The target was a bacterial DUF2188 domain-containing protein.

Target sequence: MGKNQHIVPQGDRWGVKGEGNSKCTSLHDTQKEAIDAGRDIAQNQQSELLIHGADGKIREKNSYGNDPFPPRG

Starting antibody Fv, with VH and VL each numbered sequentially: VH: QVQLVQSGAEVKKPGSSVKVSCKASGYSFTKSIISWVRQAPGQGLEYLGIISLSLDLANYNEKFKGRVTITADKSTSTAYMELSSLRSEDTAVYYCARQPQEEENLEELKQVWGQGTMVTVSS VL: DVVMTQSPLSLPVTLGQPASISCRSSQSLLFGNGPVELYWFQQRPGQSPRRLIYEGSNRESGVPDRFSGSGSGTDFTLKISRVEAEDVGVYYCMQDIVPPVTFGQGTKLEIK

Here is the predicted structure of the unmutated complex.
């Protein structure tokens, strides 16, 4: 089980941030790009993806921990 | 009941800094997002930035790059907004607003605003 | 930045009549499968703003049902079915899909 992944605003861009980390793993020009990158991490780690709005509020949570056919299956 | 009480009005000279406080009560401060918004006299609302207490993450409107700092003290349930290098155009009422990070109950969904802090910048 | 354009900027209304405020965004406020990221605020004279509508059409707790939000994509409307004296104030739309959060310029509602 890996860390949950947060999609957070970073300036006028979007960051992928592991829960509990002080820094973002990556920074993207669009939220969609950040979501796609964060989804890949969360799927591989069987964790949650938490998508925040520009105001920082959690807008969407996606869980990958109960996938009966883990990645590449 | 959630309350946000802000510090009192301030009169500042150009080039100085101001730090406005926003004290929360009646709710879990550490599961909150505190937003800062200002309103120049006779003008509309302008977003300054936020702090997410659950993530320990602040984000700012790039318009104020380098001049605004948003912090919090969890032990006193108080958020702060500091604006530096003040100019007359920074004369405004500064508001804090709280919303929950999480949706565990209906009161947690309600957005609450402080009473506002007038900051006057004059030479 | 996403530009939020309100119309009209001044809205005199006879008591008991309906009112309608338009808000247009410079880009879509739809986020994938998530909710539309459009919000409406009211600021009564001398008071702090308060949120009326969140995510396009949902009324905040304690907001009278004469207020309704609608619209999609880039065009949004706040309606007041029967204006009351306490509805006097300035109304703002807001988006939070793309940082920074931005507001419309405001619509001043007055009783005529």
């Amino acid at each position: 089980m890996g860390k949950n992944q947060h999609i957070v605003p970073q300036g006028d861009r979007w960051g992928v941030k592991g829960e509990g980390n002080s820094k973002c793993t990556s920074l993207h020009d669009t939220q969609k790009e950040a979501i796609d990158a964060g989804r890949d991490i969360a799927q591989n780690q069987q964790s949650e993806l938490l998508i925040h709005g520009a105001d920082g509020k959690i807008r969407e949570k996606n869980s990958y921990g109960n996938d009966p056919f883990p990645p590449r299956g | 009941q959630v309350q946000l009480v802000q510090s009192g009005a301030e009169v500042k000279k150009p080039g100085s800094s101001v730090k406005v406080s926003c004290k929360a009560s009646g709710y879990s401060f550490t599961k909150s997002i505190i937003s800062w918004v200002r309103q120049a006299p006779g003008q509309g609302l302008e977003y300054l930035g936020i702090i997410s207490l659950s993530l320990d993450l602040a984000n700012y409107n790039e318009k104020f790059k380098g001049r605004v700092t948003i912090t919090a003290d969890k032990s006193t349930s108080t958020a702060y907004m500091e604006l530096s290098s003040l100019r007359s155009e920074d004369t405004a009422v500064y508001y804090c607003a709280r919303q929950p990070q999480e949706e565990e109950n209906l009161e947690e969904l309600k957005q609450v605003w402080g009473q506002g802090t007038m900051v006057t910048v004059s030479s | 930045d996403v530009v939020m354009t309100q119309s009209p900027l001044s809205l005199p209304v006879t008591l008991g009549q309906p009112a309608s405020i338009s808000c247009r965004s410079s880009q879509s406020l739809l986020f994938g499968n998530g909710p539309v990221e459009l919000y409406w605020f009211q600021q009564r004279p001398g008071q702090s703003p308060r949120r009326l509508i969140y995510e396009g059409s949902n009324r905040e707790s304690g907001v009278p049902d004469r207020f309704s939000g609608s619209g999609s994509g880039t065009d949004f409307t706040l309606k007041i079915s029967r204006v009351e004296a306490e509805d006097v104030g300035v109304y703002y739309c807001m988006q939070d899909i793309v940082p920074p959060v931005t507001f419309g310029q405001g619509t001043k509602l007055e009783i005529k």

Nothing here was measured in a lab, and all structures and effects on binding are computed predictions.

The first mutant was VL D96A, in CDR-L3, where the aspartate had formed a salt bridge with target Arg59 while pressing against the like-charged target Asp55. The mutation was computed to be strongly favorable and gave the new running best. Alanine kept a backbone hydrogen bond to target Ala54 and still rested on Asp55. Relief from repulsion probably outweighed the lost salt bridge.

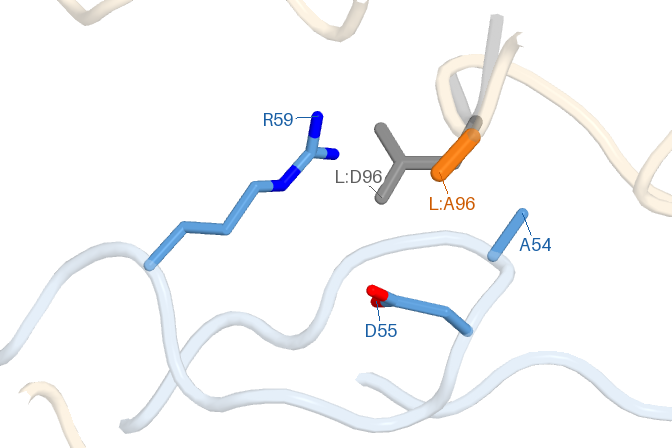
VL D96A beside target Ala54, Asp55 and Arg59, with the old side chain gray, the new one orange and the target's residues blue. Each close-up shows one of several predicted models, with close polar atoms joined by dashes; the text goes by what most predictions agree on, which may be fewer bonds.

Next came VH L57D + VH E102L + VL Y39R. Leu57 had touched target Val8 and Lys17, Glu102 had met target Ile58 and paired with target Lys61, and Tyr39 had grazed target Asp55. This was a far poorer predicted binder. The Lys61 salt bridge vanished, while Asp57 paired with Lys17 and Arg39 with Asp55. Arg39 also approached target Arg59, so repulsion may have undercut the new pairings.

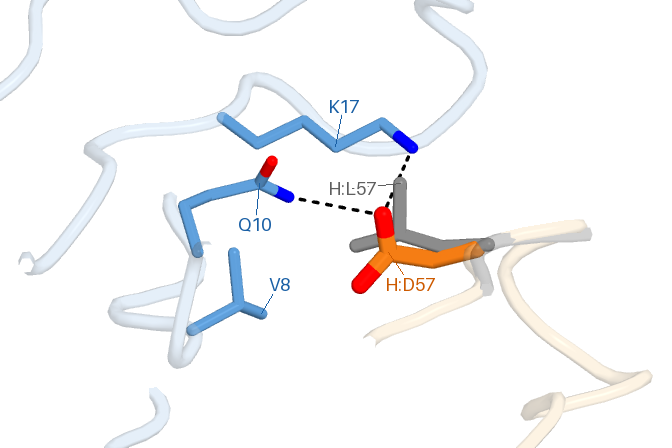
VH L57D with target Val8, Gln10 and Lys17.

In VH E103Q + VL V101Y, the original glutamate had skimmed target Lys57 and the valine had nestled against target Ala54 and Asp55. The pair was predicted to be very harmful. Gln103 remained peripheral, but Tyr101 lost Ala54, and a backbone hydrogen bond from VH Pro100 to Lys57 disappeared. The ring was plausibly too large for the valine's place.

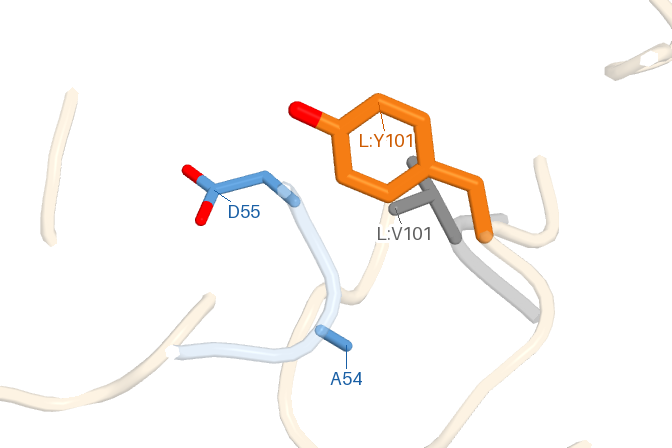
VL V101Y with target Ala54 and Asp55.

VH I33T + VL F31N + VL V98S made three hydrophobic residues polar. Ile33 had covered target Gly56 and Lys57, Phe31 had leaned on target Gln31 and Ile51, and Val98 had brushed target Trp14 and Ala54. The combination was computed to be unfavorable. All three replacements made only glancing contacts, and lost packing, perhaps at VH 33, could explain the cost.

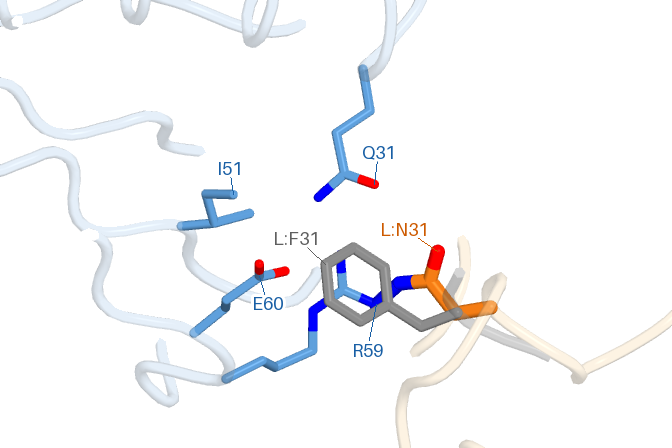
VL F31N near target Gln31, Ile51, Arg59 and Glu60.

VL F31T + VL V98A revisited the CDR-L1 ring on target Gln31 and Ile51 and the CDR-L3 valine near target Trp14 and Ala54. A better predicted binder resulted and became the running best. Thr31 had no lasting contact, and Ala98 touched as lightly as valine had, so the contacts did not explain the gain.

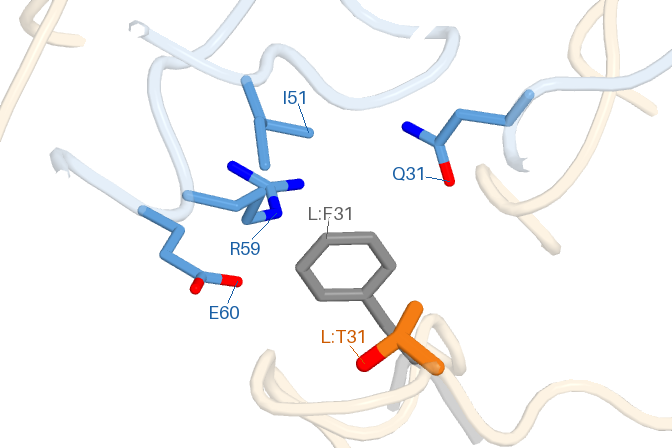
VL F31T near target Gln31, Ile51, Arg59 and Glu60.

On that background came VH L57I + VL I97V + VL P99A. Leu57 had touched target Val8, Ile97 had grazed target Trp14 and Ala54, and Pro99 had sat among target Pro9, Asp12, Trp14 and Ala54. These mutations were predicted to be harmful together. Ile57 and Val97 preserved the old contacts, whereas Ala99 only skimmed the proline's partners, making it the likeliest cause.

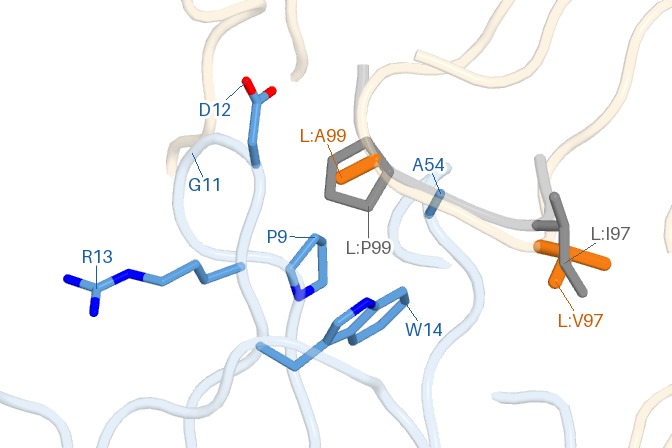
VL P99A + VL I97V with target Pro9, Asp12, Trp14 and Ala54.

VL P99Y changed only that CDR-L3 proline, seated against target Pro9, Asp12, Trp14 and Ala54. It was computed to be highly unfavorable. The tyrosine could not be placed reliably, leaving its contacts uncertain, but a site that suited a compact ring may have had no room for it.

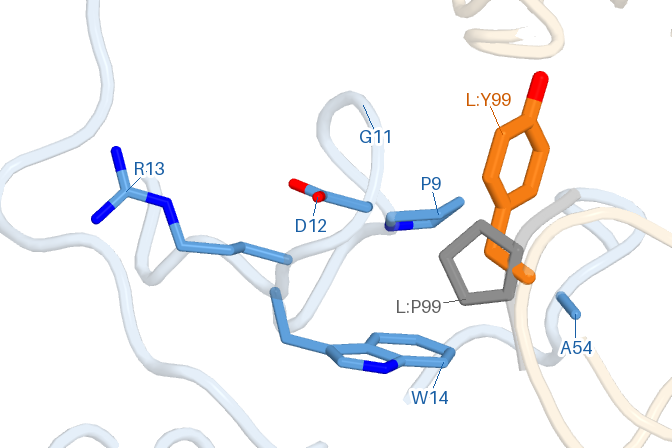
VL P99Y near target Pro9, Asp12, Trp14 and Ala54.

VH L57D + VL I97V + VL P99A again replaced the leucine on target Val8 and the two CDR-L3 residues by target Trp14 and Ala54. The mutant was a poorer predicted binder than the running best. Asp57 traded Val8 for a salt bridge with target Lys17, and VH Glu62 lay near the like-charged target Asp12. Loose packing at Ala99 was again a likely contributor.

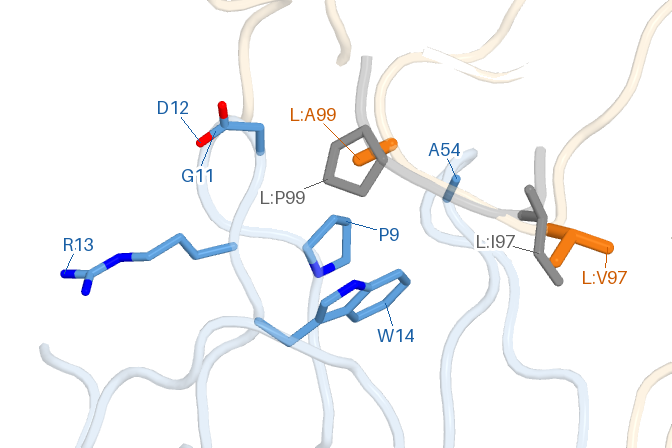
VL P99A + VL I97V beside target Pro9, Gly11, Asp12, Arg13, Trp14 and Ala54.

VH E102S shortened the CDR-H3 glutamate that had touched target Ile58 and paired with target Lys61. It was predicted to be harmless but no real help, and was not carried forward. Serine kept the Ile58 contact without the salt bridge, suggesting that the charge pair was worth little, as is common where water can compete.

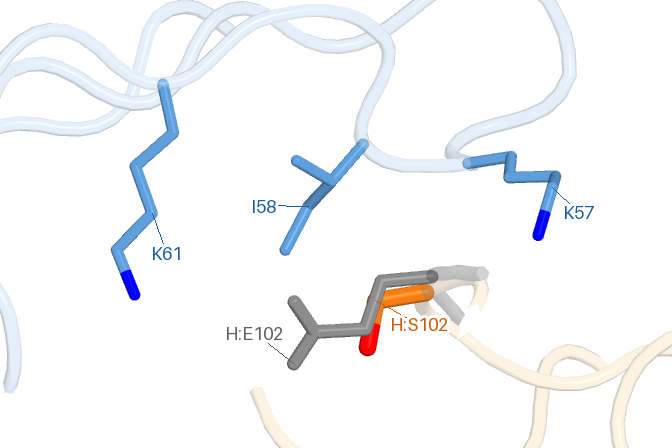
VH E102S with target Lys57, Ile58 and Lys61.

VH L55S + VH L57F + VH E104D followed. In CDR-H2, Leu55 had rested on target His6 and His52 and Leu57 on target Val8, while Glu104 in CDR-H3 had no stable partner. The set was predicted to be helpful and became the running best. Phe57 spread across target Val8, Pro9, Lys17, His52 and Gly56, the Ser55 backbone hydrogen-bonded to Lys17, and Asp104 stayed unengaged. The ring's broad coverage was a plausible reason, although the mutations were not tested singly.

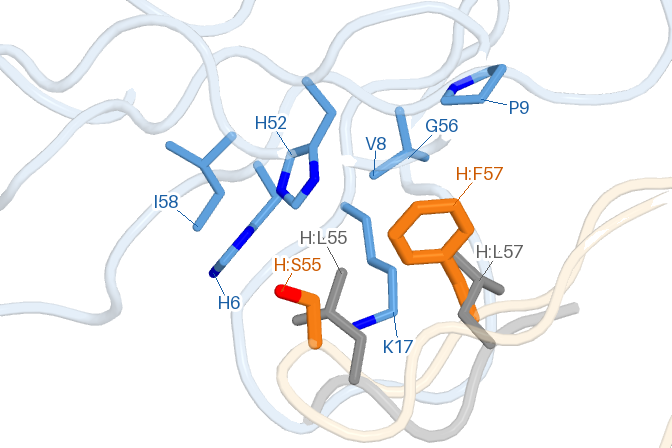
VH L57F + VH L55S with target His6, Val8, Pro9, Lys17, His52 and Gly56.

In VH D56N + VL N33P + VL P99T, Asp56 had brushed target Lys17, Asn33 had brushed target Glu60, and Pro99 had filled its site by target Trp14. Predicted binding was much poorer. Asn56 gained a backbone hydrogen bond to Lys17, and Pro33 remained marginal. Thr99 hydrogen-bonded to the backbone of target Gly11 but gave up target Asp12 and Trp14, probably a bad exchange.

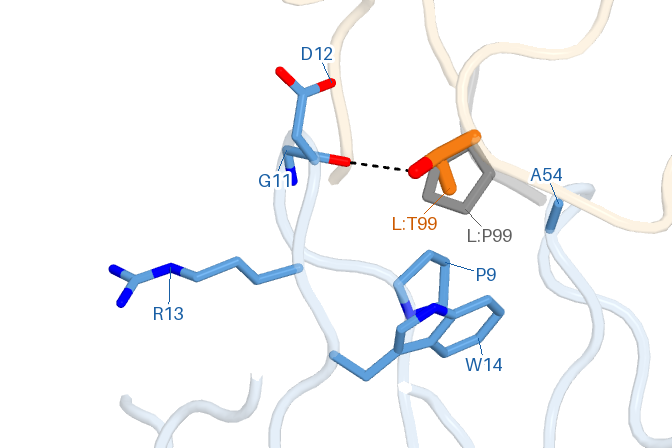
VL P99T with target Pro9, Gly11, Asp12, Trp14 and Ala54.

VH F57L + VH E102N replaced the ring spanning target Val8, Pro9, Lys17, His52 and Gly56, along with a glutamate that now only grazed target Ile58. This was computed to be unfavorable. Leu57 retained just Val8, and Asn102 made faint contacts. Since VH 102 had tolerated serine, the missing ring was the more likely cause.

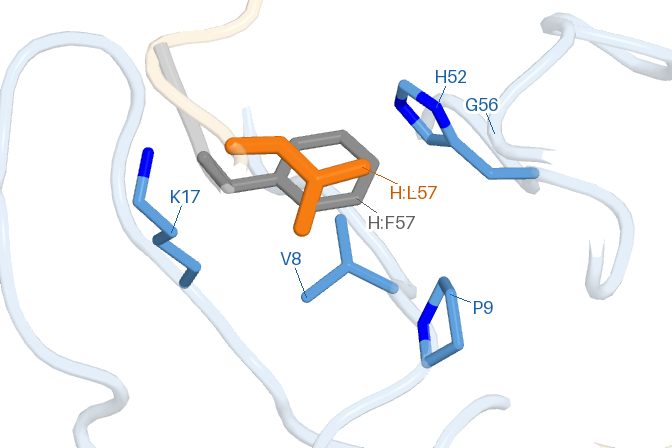
VH F57L with target Val8, Pro9, Lys17, His52 and Gly56.

VH D56E + VL N33Y + VL V101F altered two residues lightly touching target Lys17 and Glu60, plus the valine on target Ala54 and Asp55. The mutations were predicted to be very harmful. Glu56 stayed peripheral, and Tyr33 gained packing against target Gln31, Ile35, Ile51 and Glu60. Phe101, however, lost Ala54 just as tyrosine had, again suggesting that an aromatic ring fitted badly there.

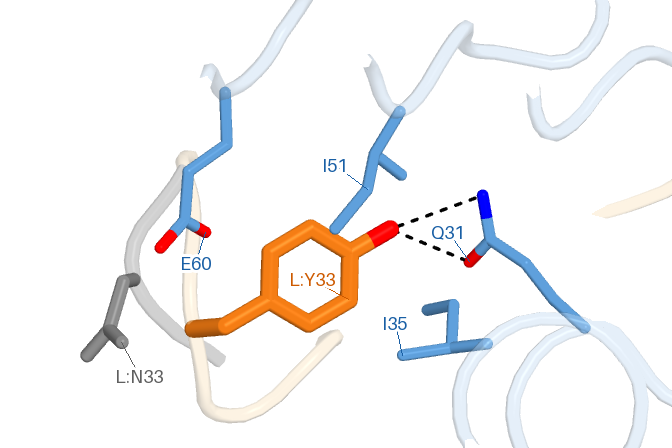
VL N33Y with target Gln31, Ile35, Ile51 and Glu60.

VH S55A + VL A96K changed two residues whose backbones had hydrogen-bonded to target Lys17 and Ala54, respectively. The result was a far poorer predicted binder. Ala55 kept its bond, while Lys96 lost its own, paired with target Asp55 and came close to target Arg59. With opposite target charges side by side, either charge at VL 96 apparently met repulsion.

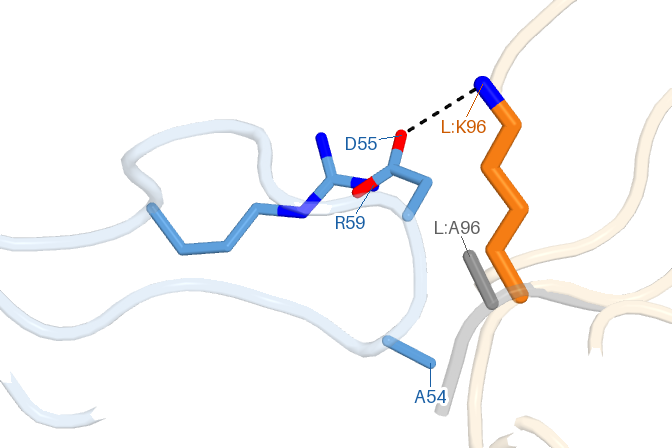
VL A96K with target Ala54, Asp55 and Arg59.

Then came VH N59F + VL P35E + VL E37A. Asn59 had touched target Pro9 and Gln10 and hydrogen-bonded to the backbone of target Gly11. Both VL residues had lain against target Arg59, with Glu37 forming a salt bridge. The trio was computed to be strongly unfavorable. Glu35 took over the salt bridge, but Ala37 scarcely reached Arg59, Phe59 kept only Pro9, and the binding pose shifted. The original polar contacts may have helped to position the antibody.

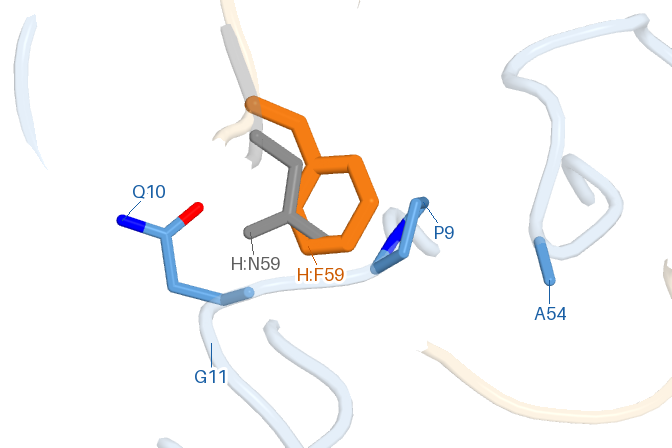
VH N59F with target Pro9, Gln10, Gly11 and Ala54.

In VH I50R + VH E108W + VL P35Q, Ile50 had rested on target Asp55 and Pro35 on target Arg59, while Glu108 had no lasting contact. This mutant was a much poorer predicted binder. Arg50 reached target Asp55 and Gly56, Trp108 found no steady partner, and Gln35 largely let go of Arg59. VH Ser55 and Phe57 also lost contacts, hinting that the long arginine had disturbed CDR-H2.

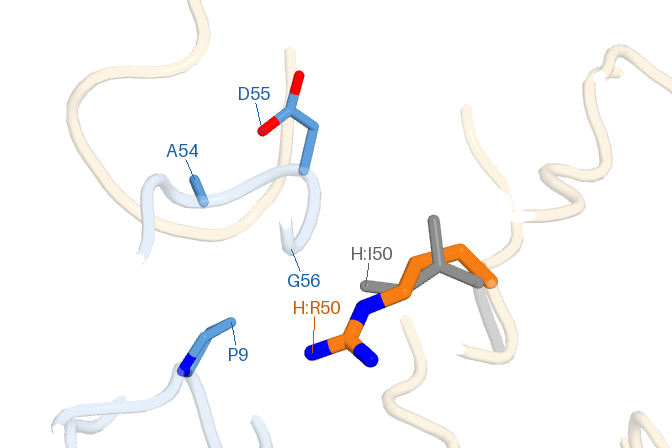
VH I50R with target Pro9, Ala54, Asp55 and Gly56.

VL T31F restored the starting phenylalanine where threonine had made no stable contact. It was computed to be about neutral, and the running best stood. The ring met target Gln31, Ile51 and Arg59, while VL Pro35 lost its Arg59 contact, possibly an even trade. This hinted that VL V98A lay behind the earlier gain from VL F31T + VL V98A, although the background had since changed.

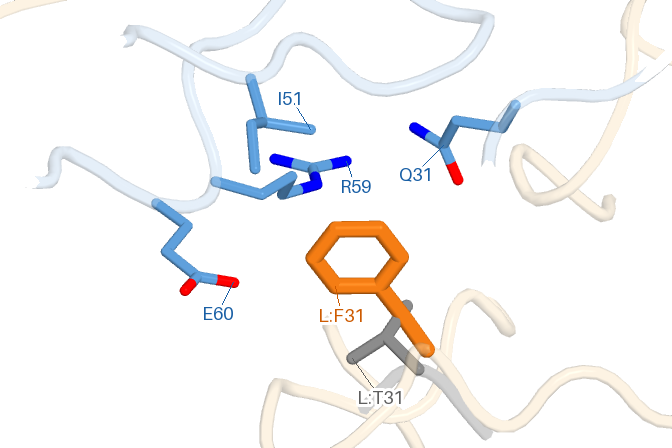
VL T31F with target Gln31, Ile51, Arg59 and Glu60.

The overall best design carried VH L55S + VH L57F + VH E104D + VL F31T + VL D96A + VL V98A. It was a far better predicted binder than the start, with a confidently modelled interface.

Final sequence: VH: QVQLVQSGAEVKKPGSSVKVSCKASGYSFTKSIISWVRQAPGQGLEYLGIISLSSDFANYNEKFKGRVTITADKSTSTAYMELSSLRSEDTAVYYCARQPQEEDNLEELKQVWGQGTMVTVSS VL: DVVMTQSPLSLPVTLGQPASISCRSSQSLLTGNGPVELYWFQQRPGQSPRRLIYEGSNRESGVPDRFSGSGSGTDFTLKISRVEAEDVGVYYCMQAIAPPVTFGQGTKLEIK

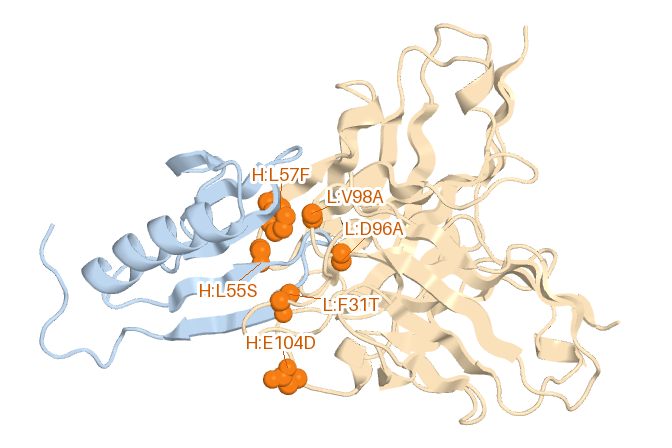
The whole final complex, with the target pale blue, the binder pale orange and side chains that differ from the start as orange spheres.

Against this target, the predictions favored compact, uncharged side chains around target Ala54 and Asp55. Alanine at VL 96 had the clearest support, alongside valine at VL 101 and isoleucine at VH 50. They also favored proline at VL 99 against target Pro9 and Trp14, and phenylalanine at VH 57 across the surface from target Val8 to His52. On evidence from combined mutations only, VH Ile33 on target Gly56 and Lys57, VH Asn59 bonded to target Gly11, and VL Pro35 and Glu37 against target Arg59 looked worth keeping. VL 31 and VH 102 allowed more freedom.

The predictions argued against either charge at VL 96, aromatic rings at VL 101, replacing VL Pro99, and long positive side chains aimed at target Asp55. A new salt bridge or hydrogen bond was generally not enough to rescue a mutant that had lost close packing or brought like charges together.